# Editing a nanobody against a GST N-terminal domain-containing protein

The nanobody in this study covered a mostly helical surface of its target, a GST N-terminal domain-containing protein. Leucines, a proline and aromatic side chains made up a hydrophobic patch, with arginines, glutamates and a lysine adding charge.

Target sequence: MGFEHVEGTERGSVRLFALSTCGWCKRTRELLEELGVAYDYIYVDLLEGEERENVIEELKRWNPSLSFPTLVINDEEVVVGFDPLSIKSSLR

Starting nanobody: EVQLVESGGGLVQPGGSLTLSCAASGFTISEYFVAWYRQAPGKKRELVAGIFSGDGLFYMDSVKGRFTISRDNAKNSVYLQMNSLRAEDTAVYYCAALLSTDGDFDEYWGQGTLVTVSS

Predicted structure:
Amino acid sequence: MGFEHVEGTERGSVRLFALSTCGWCKRTRELLEELGVAYDYIYVDLLEGEERENVIEELKRWNPSLSFPTLVINDEEVVVGFDPLSIKSSLR
Amino acid sequence: EVQLVESGGGLVQPGGSLTLSCAASGFTISEYFVAWYRQAPGKKRELVAGIFSGDGLFYMDSVKGRFTISRDNAKNSVYLQMNSLRAEDTAVYYCAALLSTDGDFDEYWGQGTLVTVSS
């Protein structure tokens, strides 16, 4: 099971690493959808086996603390936690 | 013309309460993300609380349980109820809205209202 896509205005590559039980992850999704931005998300806690291990390895590369949410924008900018202004400034 | 006007700031004792109001004009406040930010002298502006068009709420950890954000659609306004105020809550409080239209989005800010918590 990979990333799920949410339709919206393309403002670059926007990928959200999340937990399904995480309140700040839910708020980050709500913000992106309220802004109308297209994005992909994955709930790491719902993955199993090799898929989960591979996604965690990728997440460590972006955010060694493995904290959620972690948002990766254009494979360059990393926004950790719920931070609307950093998200806005990182979008193309 | 989009405007946000804050009111309700003032001087209050530690442990006291205040209600801040943010009146919006030029747009329907319930359709967008609206938030309260604060800025103390020498510190960066920080997000205090937010309310989404879909009923979701956000609070920074240090105010959770003490502050309550709410919306009154009939008055086109957002409120911040601040209880159990502490000296560290002293700041200028700003109302902000993120308006998304036609594939773009802009942020709008009020002028701010000063809250001073002092004995």

All structures and outcomes described here were computed, and none was measured in an experiment. Numbering runs sequentially along each chain and follows no antibody scheme. Each candidate was built on, and compared with, the best design so far, called the working design.

## Candidate 1: Gly103→Thr

Gly103, in the binder's CDR3 loop, grazed the target's Thr9 and Arg11. With threonine there, predicted affinity was essentially unchanged, and the edit was not kept. The new residue only brushed Arg11. Elsewhere, binder Phe105 gained contact with target Val37, while binder Leu98 lost target Leu35.

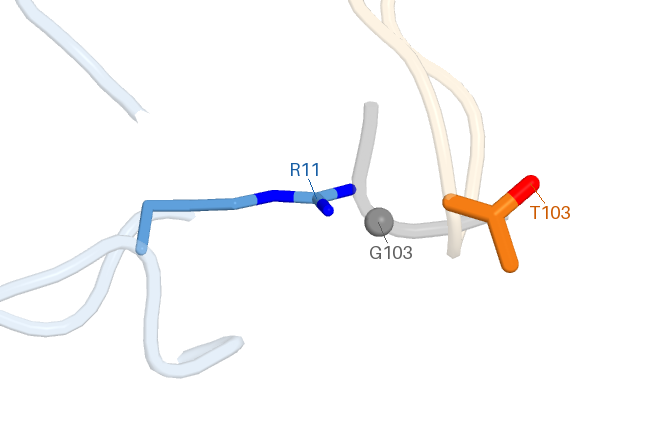
Gly103→Thr near target Arg11, with the old binder laid onto the new pose, the old residue in gray, the new in orange and the target in blue. Only one of the repeated predictions is pictured each time, with dashes for its possible hydrogen bonds; only those that persist from model to model count as bonds in the text.

## Candidate 2: Phe52→Arg

The binder's Phe52, in CDR2, lay against target Arg27, Glu30, Leu31 and Phe82. The modelled interface deteriorated with arginine, so phenylalanine stayed. No reliable pose emerged, but a flexible, charged side chain was probably a poor substitute for a ring covering nonpolar surface.

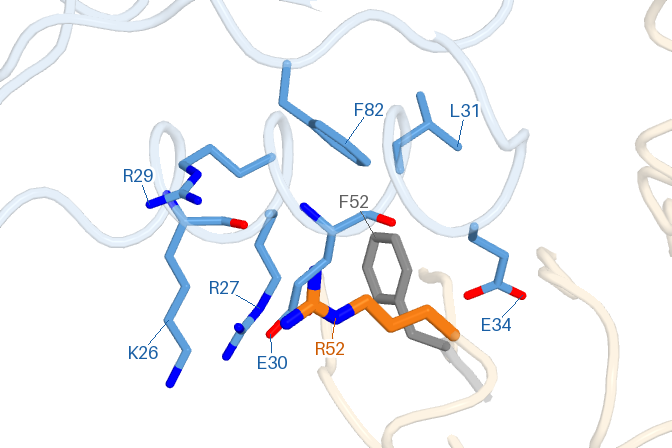
Phe52→Arg laid onto the earlier pose, among target residues including Arg27, Glu30, Leu31 and Phe82.

## Candidate 3: Phe105→Trp

In CDR3, Phe105 nestled against the target's Leu35, Lys88 and Leu91. The tryptophan variant was expected to be a weaker binder and was dropped. Its placement was uncertain, though the larger ring may have outgrown the space.

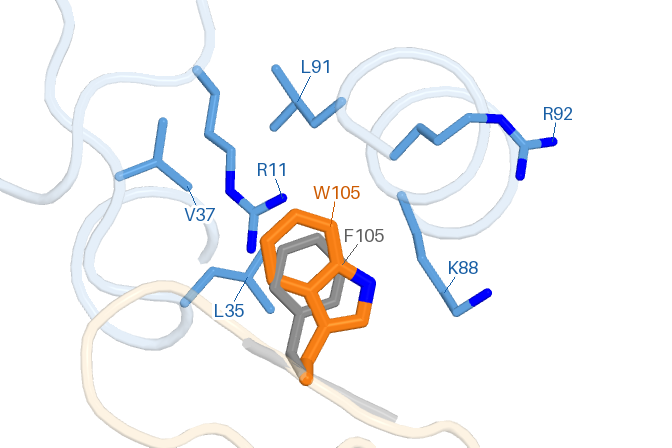
Phe105→Trp beside target Arg11, Leu35, Lys88 and Leu91.

## Candidate 4: Tyr32→His

Tyr32 of CDR1 made only glancing contact with target Glu34. Predicted affinity fell with histidine, and tyrosine was retained. The variant could not be placed with confidence, and so slight an original contact did not explain the loss.

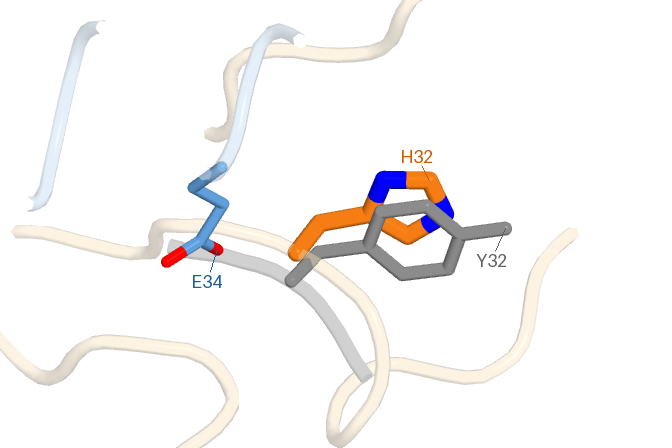
Tyr32→His next to target Glu34.

## Candidate 5: Ser53→Lys

Ser53 in CDR2 hydrogen-bonded to target Glu34 through both backbone and side chain. Lysine made the modelled interface deteriorate and was discarded. There was no dependable pose to inspect, but a short hydroxyl plausibly suited this close pairing better than a long side chain, even one of complementary charge.

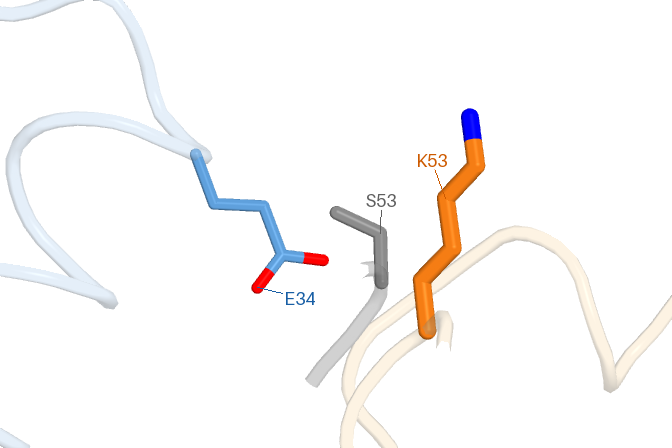
Ser53→Lys with target Glu34.

## Candidate 6: Phe105→Gln

This edit put glutamine in place of the CDR3 ring that touched target Leu35, Lys88 and Leu91. Predicted affinity fell, so Phe105 remained. The pose was unresolved, but a polar amide would be expected to pack less well against leucines.

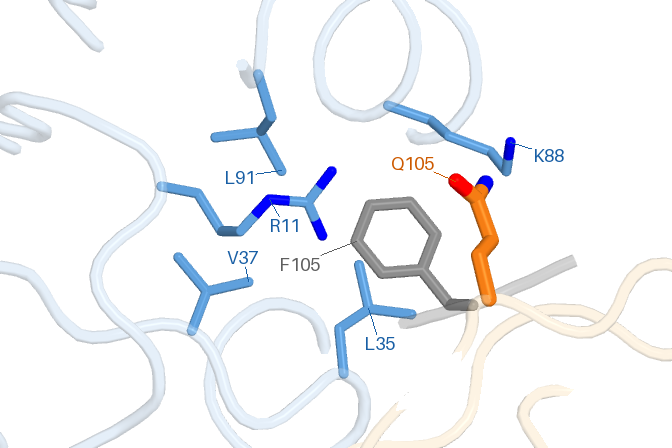
Phe105→Gln laid onto the earlier pose, near target Leu35, Lys88 and Leu91.

## Candidate 7: Glu107→Gln

Glu107 in CDR3 rested against target Lys88 and formed a salt bridge with it. The glutamine version was expected to bind more weakly and was set aside. No trustworthy pose was obtained. Because glutamine is about the same size but neutral, the lost charge was the likely cause.

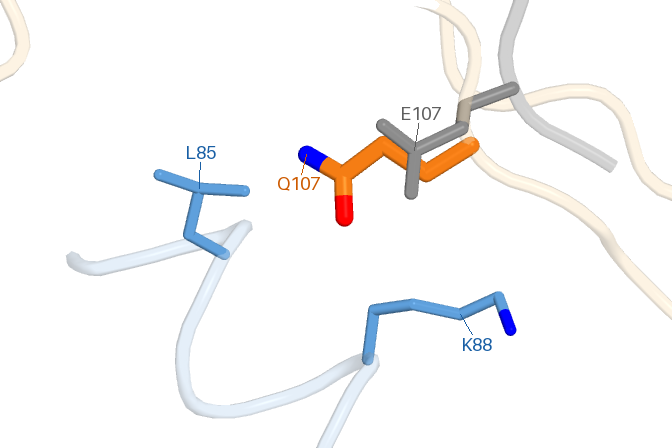
Glu107→Gln beside target Leu85 and Lys88.

## Candidate 8: Leu57→Thr

Leu57 of CDR2 reached target Arg27 through a backbone hydrogen bond. With threonine, predicted affinity rose sharply, and this became the working design.

The backbone bond persisted while the surrounding contacts shifted. Binder Phe58 gained target Arg27, binder Met60 gained target Trp24, and binder Phe52 lost target Phe82. Replacing leucine may have let this stretch settle better against the target helix, since the threonine side chain made no evident contact of its own.

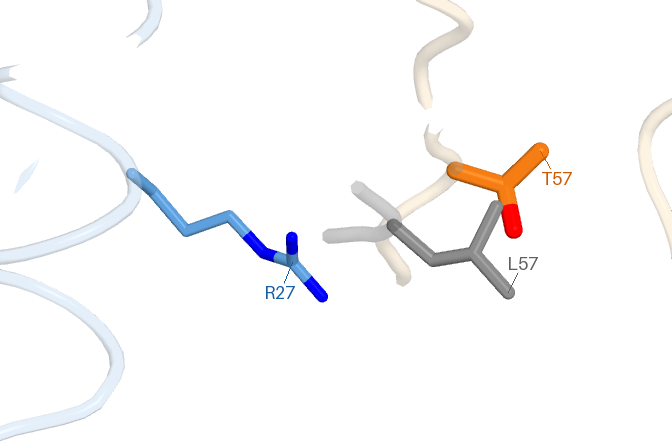
Leu57→Thr with target Arg27.

## Candidate 9: Phe33→Met

Phe33 in CDR1 packed against target Leu31, Glu34 and Pro84, and its backbone hydrogen-bonded to Glu34. The modelled interface deteriorated with methionine, which was not carried forward. All of those contacts survived, so they did not explain the result. Perhaps a rigid ring filled the space more snugly.

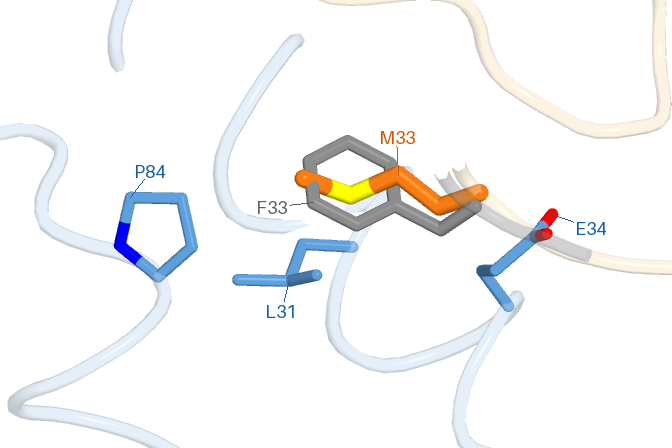
Phe33→Met against target Leu31, Glu34 and Pro84.

## Candidate 10: Glu31→Tyr, Tyr32→Lys and Glu107→Tyr

Glu31 and Tyr32 in CDR1 both skimmed target Glu34, while Glu107 in CDR3 held the salt bridge to target Lys88. Predicted affinity fell, and none of the three edits was kept.

Neither new CDR1 residue touched the target consistently. Binder Tyr107 lay against target Pro84, Leu85 and Lys88 and hydrogen-bonded to the Pro84 backbone. Among other shifts, binder Phe33 lost its bond to target Glu34, and binder Phe105 exchanged packing on target Arg11 and Leu91 for a backbone bond to Lys88. These losses and the missing salt bridge may have outweighed the gains, though no single edit could be blamed.

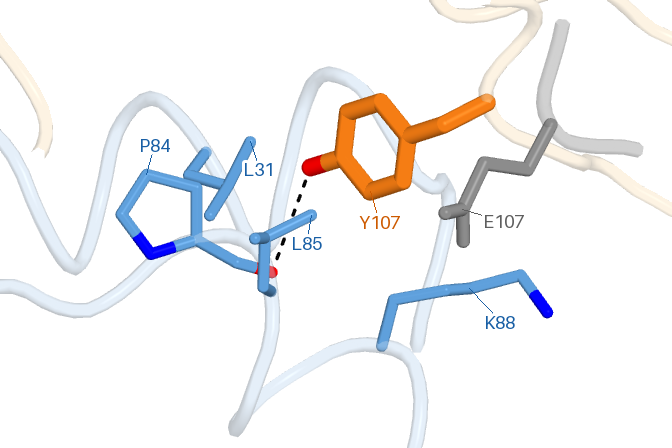
Glu107→Tyr with target Leu31, Pro84, Leu85 and Lys88.

## Candidate 11: Tyr32→Lys, Thr57→Arg and Leu98→Ile

Each CDR received an edit. Tyr32 had brushed target Glu34, the Thr57 backbone had bonded to target Arg27, and Leu98 had leaned on target Leu35 and Lys88. The modelled interface held about level, and the working design stayed as it was. Each replacement reproduced its predecessor's contacts, which suggested some tolerance, although opposing effects could have cancelled.

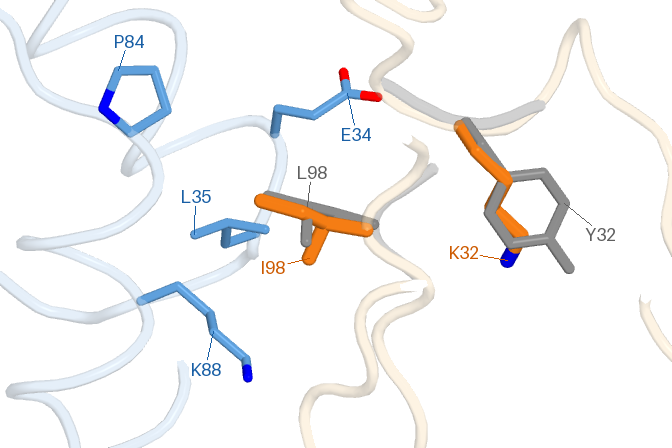
Leu98→Ile and Tyr32→Lys with target Glu34, Leu35, Pro84 and Lys88.

## Candidate 12: Phe33→Gly, Phe52→Tyr and Phe58→Asp

In CDR1, Phe33 covered target Leu31, Glu34 and Pro84. In CDR2, Phe52 met target Glu30, Leu31 and Glu34, and Phe58 met target Trp24, Arg27 and Phe82. This candidate was expected to be a far weaker binder and was rejected. It gave no reliable pose. Removing two rings and adding a hydroxyl to the third probably disrupted much of the hydrophobic packing, but each edit's share was unknown.

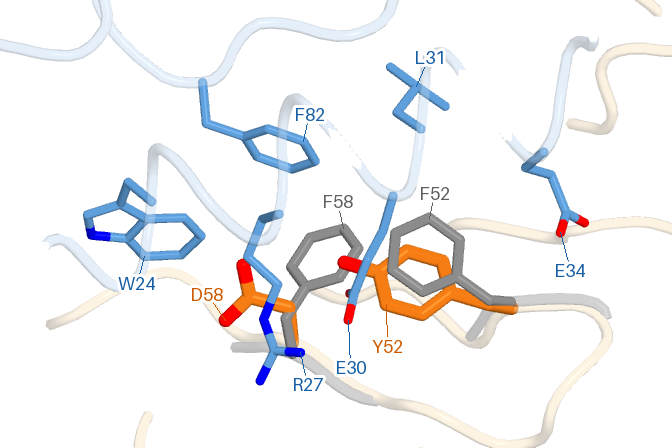
Phe52→Tyr and Phe58→Asp laid onto the earlier pose, near target Trp24, Arg27, Glu30, Leu31 and Phe82.

## Candidate 13: Asp104→Gly

Asp104 in CDR3 sat at the edge of contact with target Arg11. With glycine the modelled interface improved, and the edit joined the working design. The backbones of binder Gly104 and Thr101 now hydrogen-bonded to Arg11, replacing a bond from binder Gly103. Losing the aspartate may have let the loop present its backbone more favorably to the arginine.

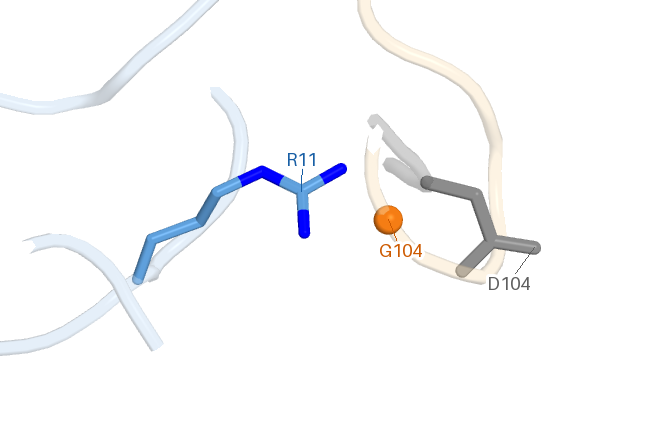
Asp104→Gly beside target Arg11.

## Candidate 14: Ser100→Phe

Ser100 in CDR3 touched target Leu35 and hydrogen-bonded to its backbone. Predicted affinity fell steeply with phenylalanine, so serine stayed. The ring reached target Arg11, Leu35 and Leu91, but binder Leu98 lost target Leu35 and Lys88, and binder Gly104 lost its bond to Arg11. The added bulk probably pushed the loop out of position.

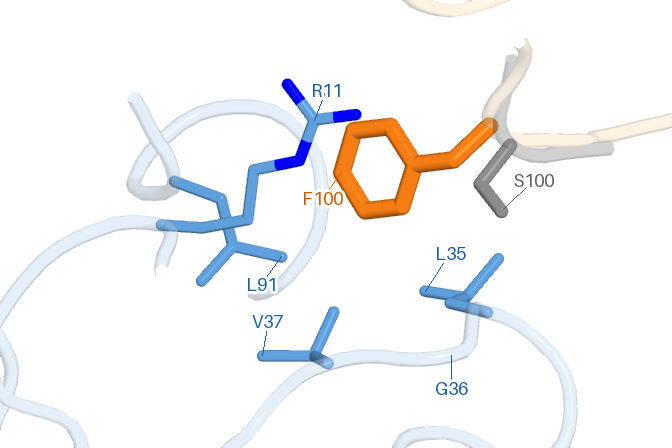
Ser100→Phe among target Arg11, Leu35, Gly36, Val37 and Leu91.

## Candidate 15: Leu99→Arg, Ser100→Ala and Gly104→Asn

Within CDR3, Leu99 had no lasting target contact, Ser100 touched and hydrogen-bonded to target Leu35, and the Gly104 backbone bonded to target Arg11. The combination was expected to be a stronger binder, and all three edits were carried forward.

Binder Arg99 still made no steady contact, Ala100 kept the packing without the hydrogen bond, and Asn104 kept the backbone bond, which evidently did not require glycine. The contacts neither explained the gain nor singled out an edit.

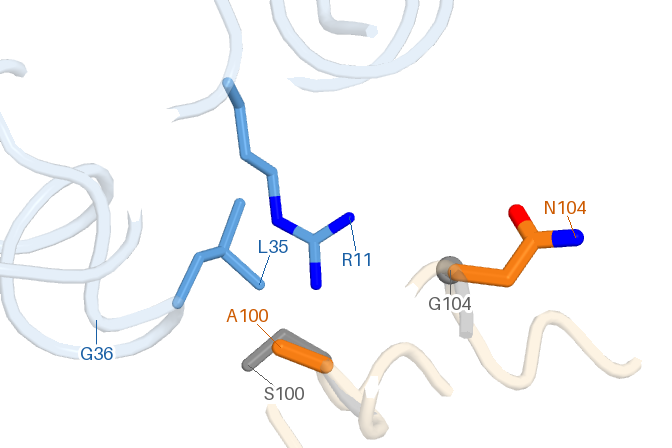
Ser100→Ala and Gly104→Asn with target Arg11, Leu35 and Gly36.

## Candidate 16: Thr57→Gln, Ala100→Tyr and Phe105→Asp

Thr57 in CDR2 made its backbone bond to target Arg27. In CDR3, Ala100 touched target Leu35, and Phe105 lay against target Arg11, Leu35, Lys88 and Leu91. The modelled interface deteriorated severely, and the edits were discarded. The pose was too uncertain to read. Bulk at position 100 and loss of the Phe105 ring both echoed earlier setbacks, but their effects could not be separated here.

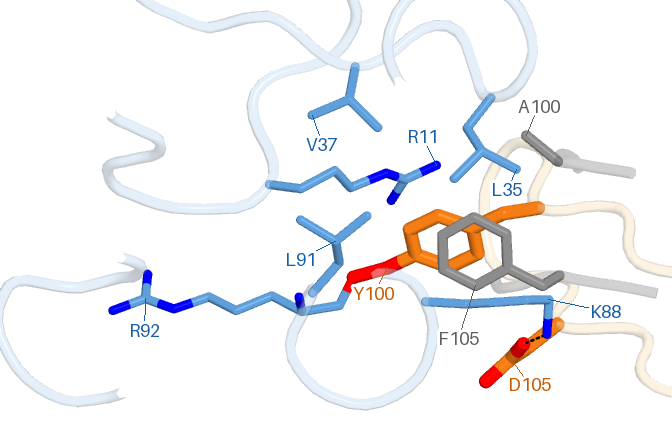
Ala100→Tyr and Phe105→Asp near target Arg11, Leu35, Lys88 and Leu91.

## The final design

Candidate 15 was the best overall, with predicted affinity far above that of the start. It carried Leu57→Thr, Leu99→Arg, Ser100→Ala and Asp104→Asn.

Final nanobody: EVQLVESGGGLVQPGGSLTLSCAASGFTISEYFVAWYRQAPGKKRELVAGIFSGDGTFYMDSVKGRFTISRDNAKNSVYLQMNSLRAEDTAVYYCAALRATDGNFDEYWGQGTLVTVSS

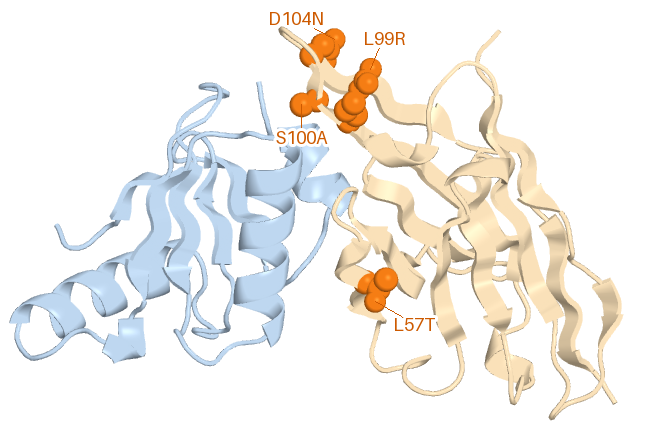
The whole final complex, with the target in pale blue, the binder in pale orange and side chains that differ from the start as orange spheres.

## What this target wants from a binder

The predictions favored phenylalanine at binder positions 33, 52 and 105, covering the surface around target Leu31, Leu35, Pro84 and Leu91. Binder Phe58, never edited alone, extended that cover to target Trp24 and Phe82, and framework residues Tyr37, Leu47, Met60 and Trp109 added untested packing.

For polar contacts, they favored a short hydrogen-bonding serine at 53 facing target Glu34 and a negative charge at 107 facing target Lys88. Target Arg27 and Arg11 were hydrogen-bonded by the binder's backbone, with threonine preferred to leucine at 57, and glycine or asparagine (the latter tested only in combination) preferred to aspartate at 104. Position 100 did best with a small side chain.

The predictions argued against bulky rings at 100, tryptophan or polar residues at 105, arginine at 52, methionine at 33 and histidine at 32. Nor was an opposite charge nearby enough to make a residue favorable, as lysine at 53 and aspartate at 104 both suggested.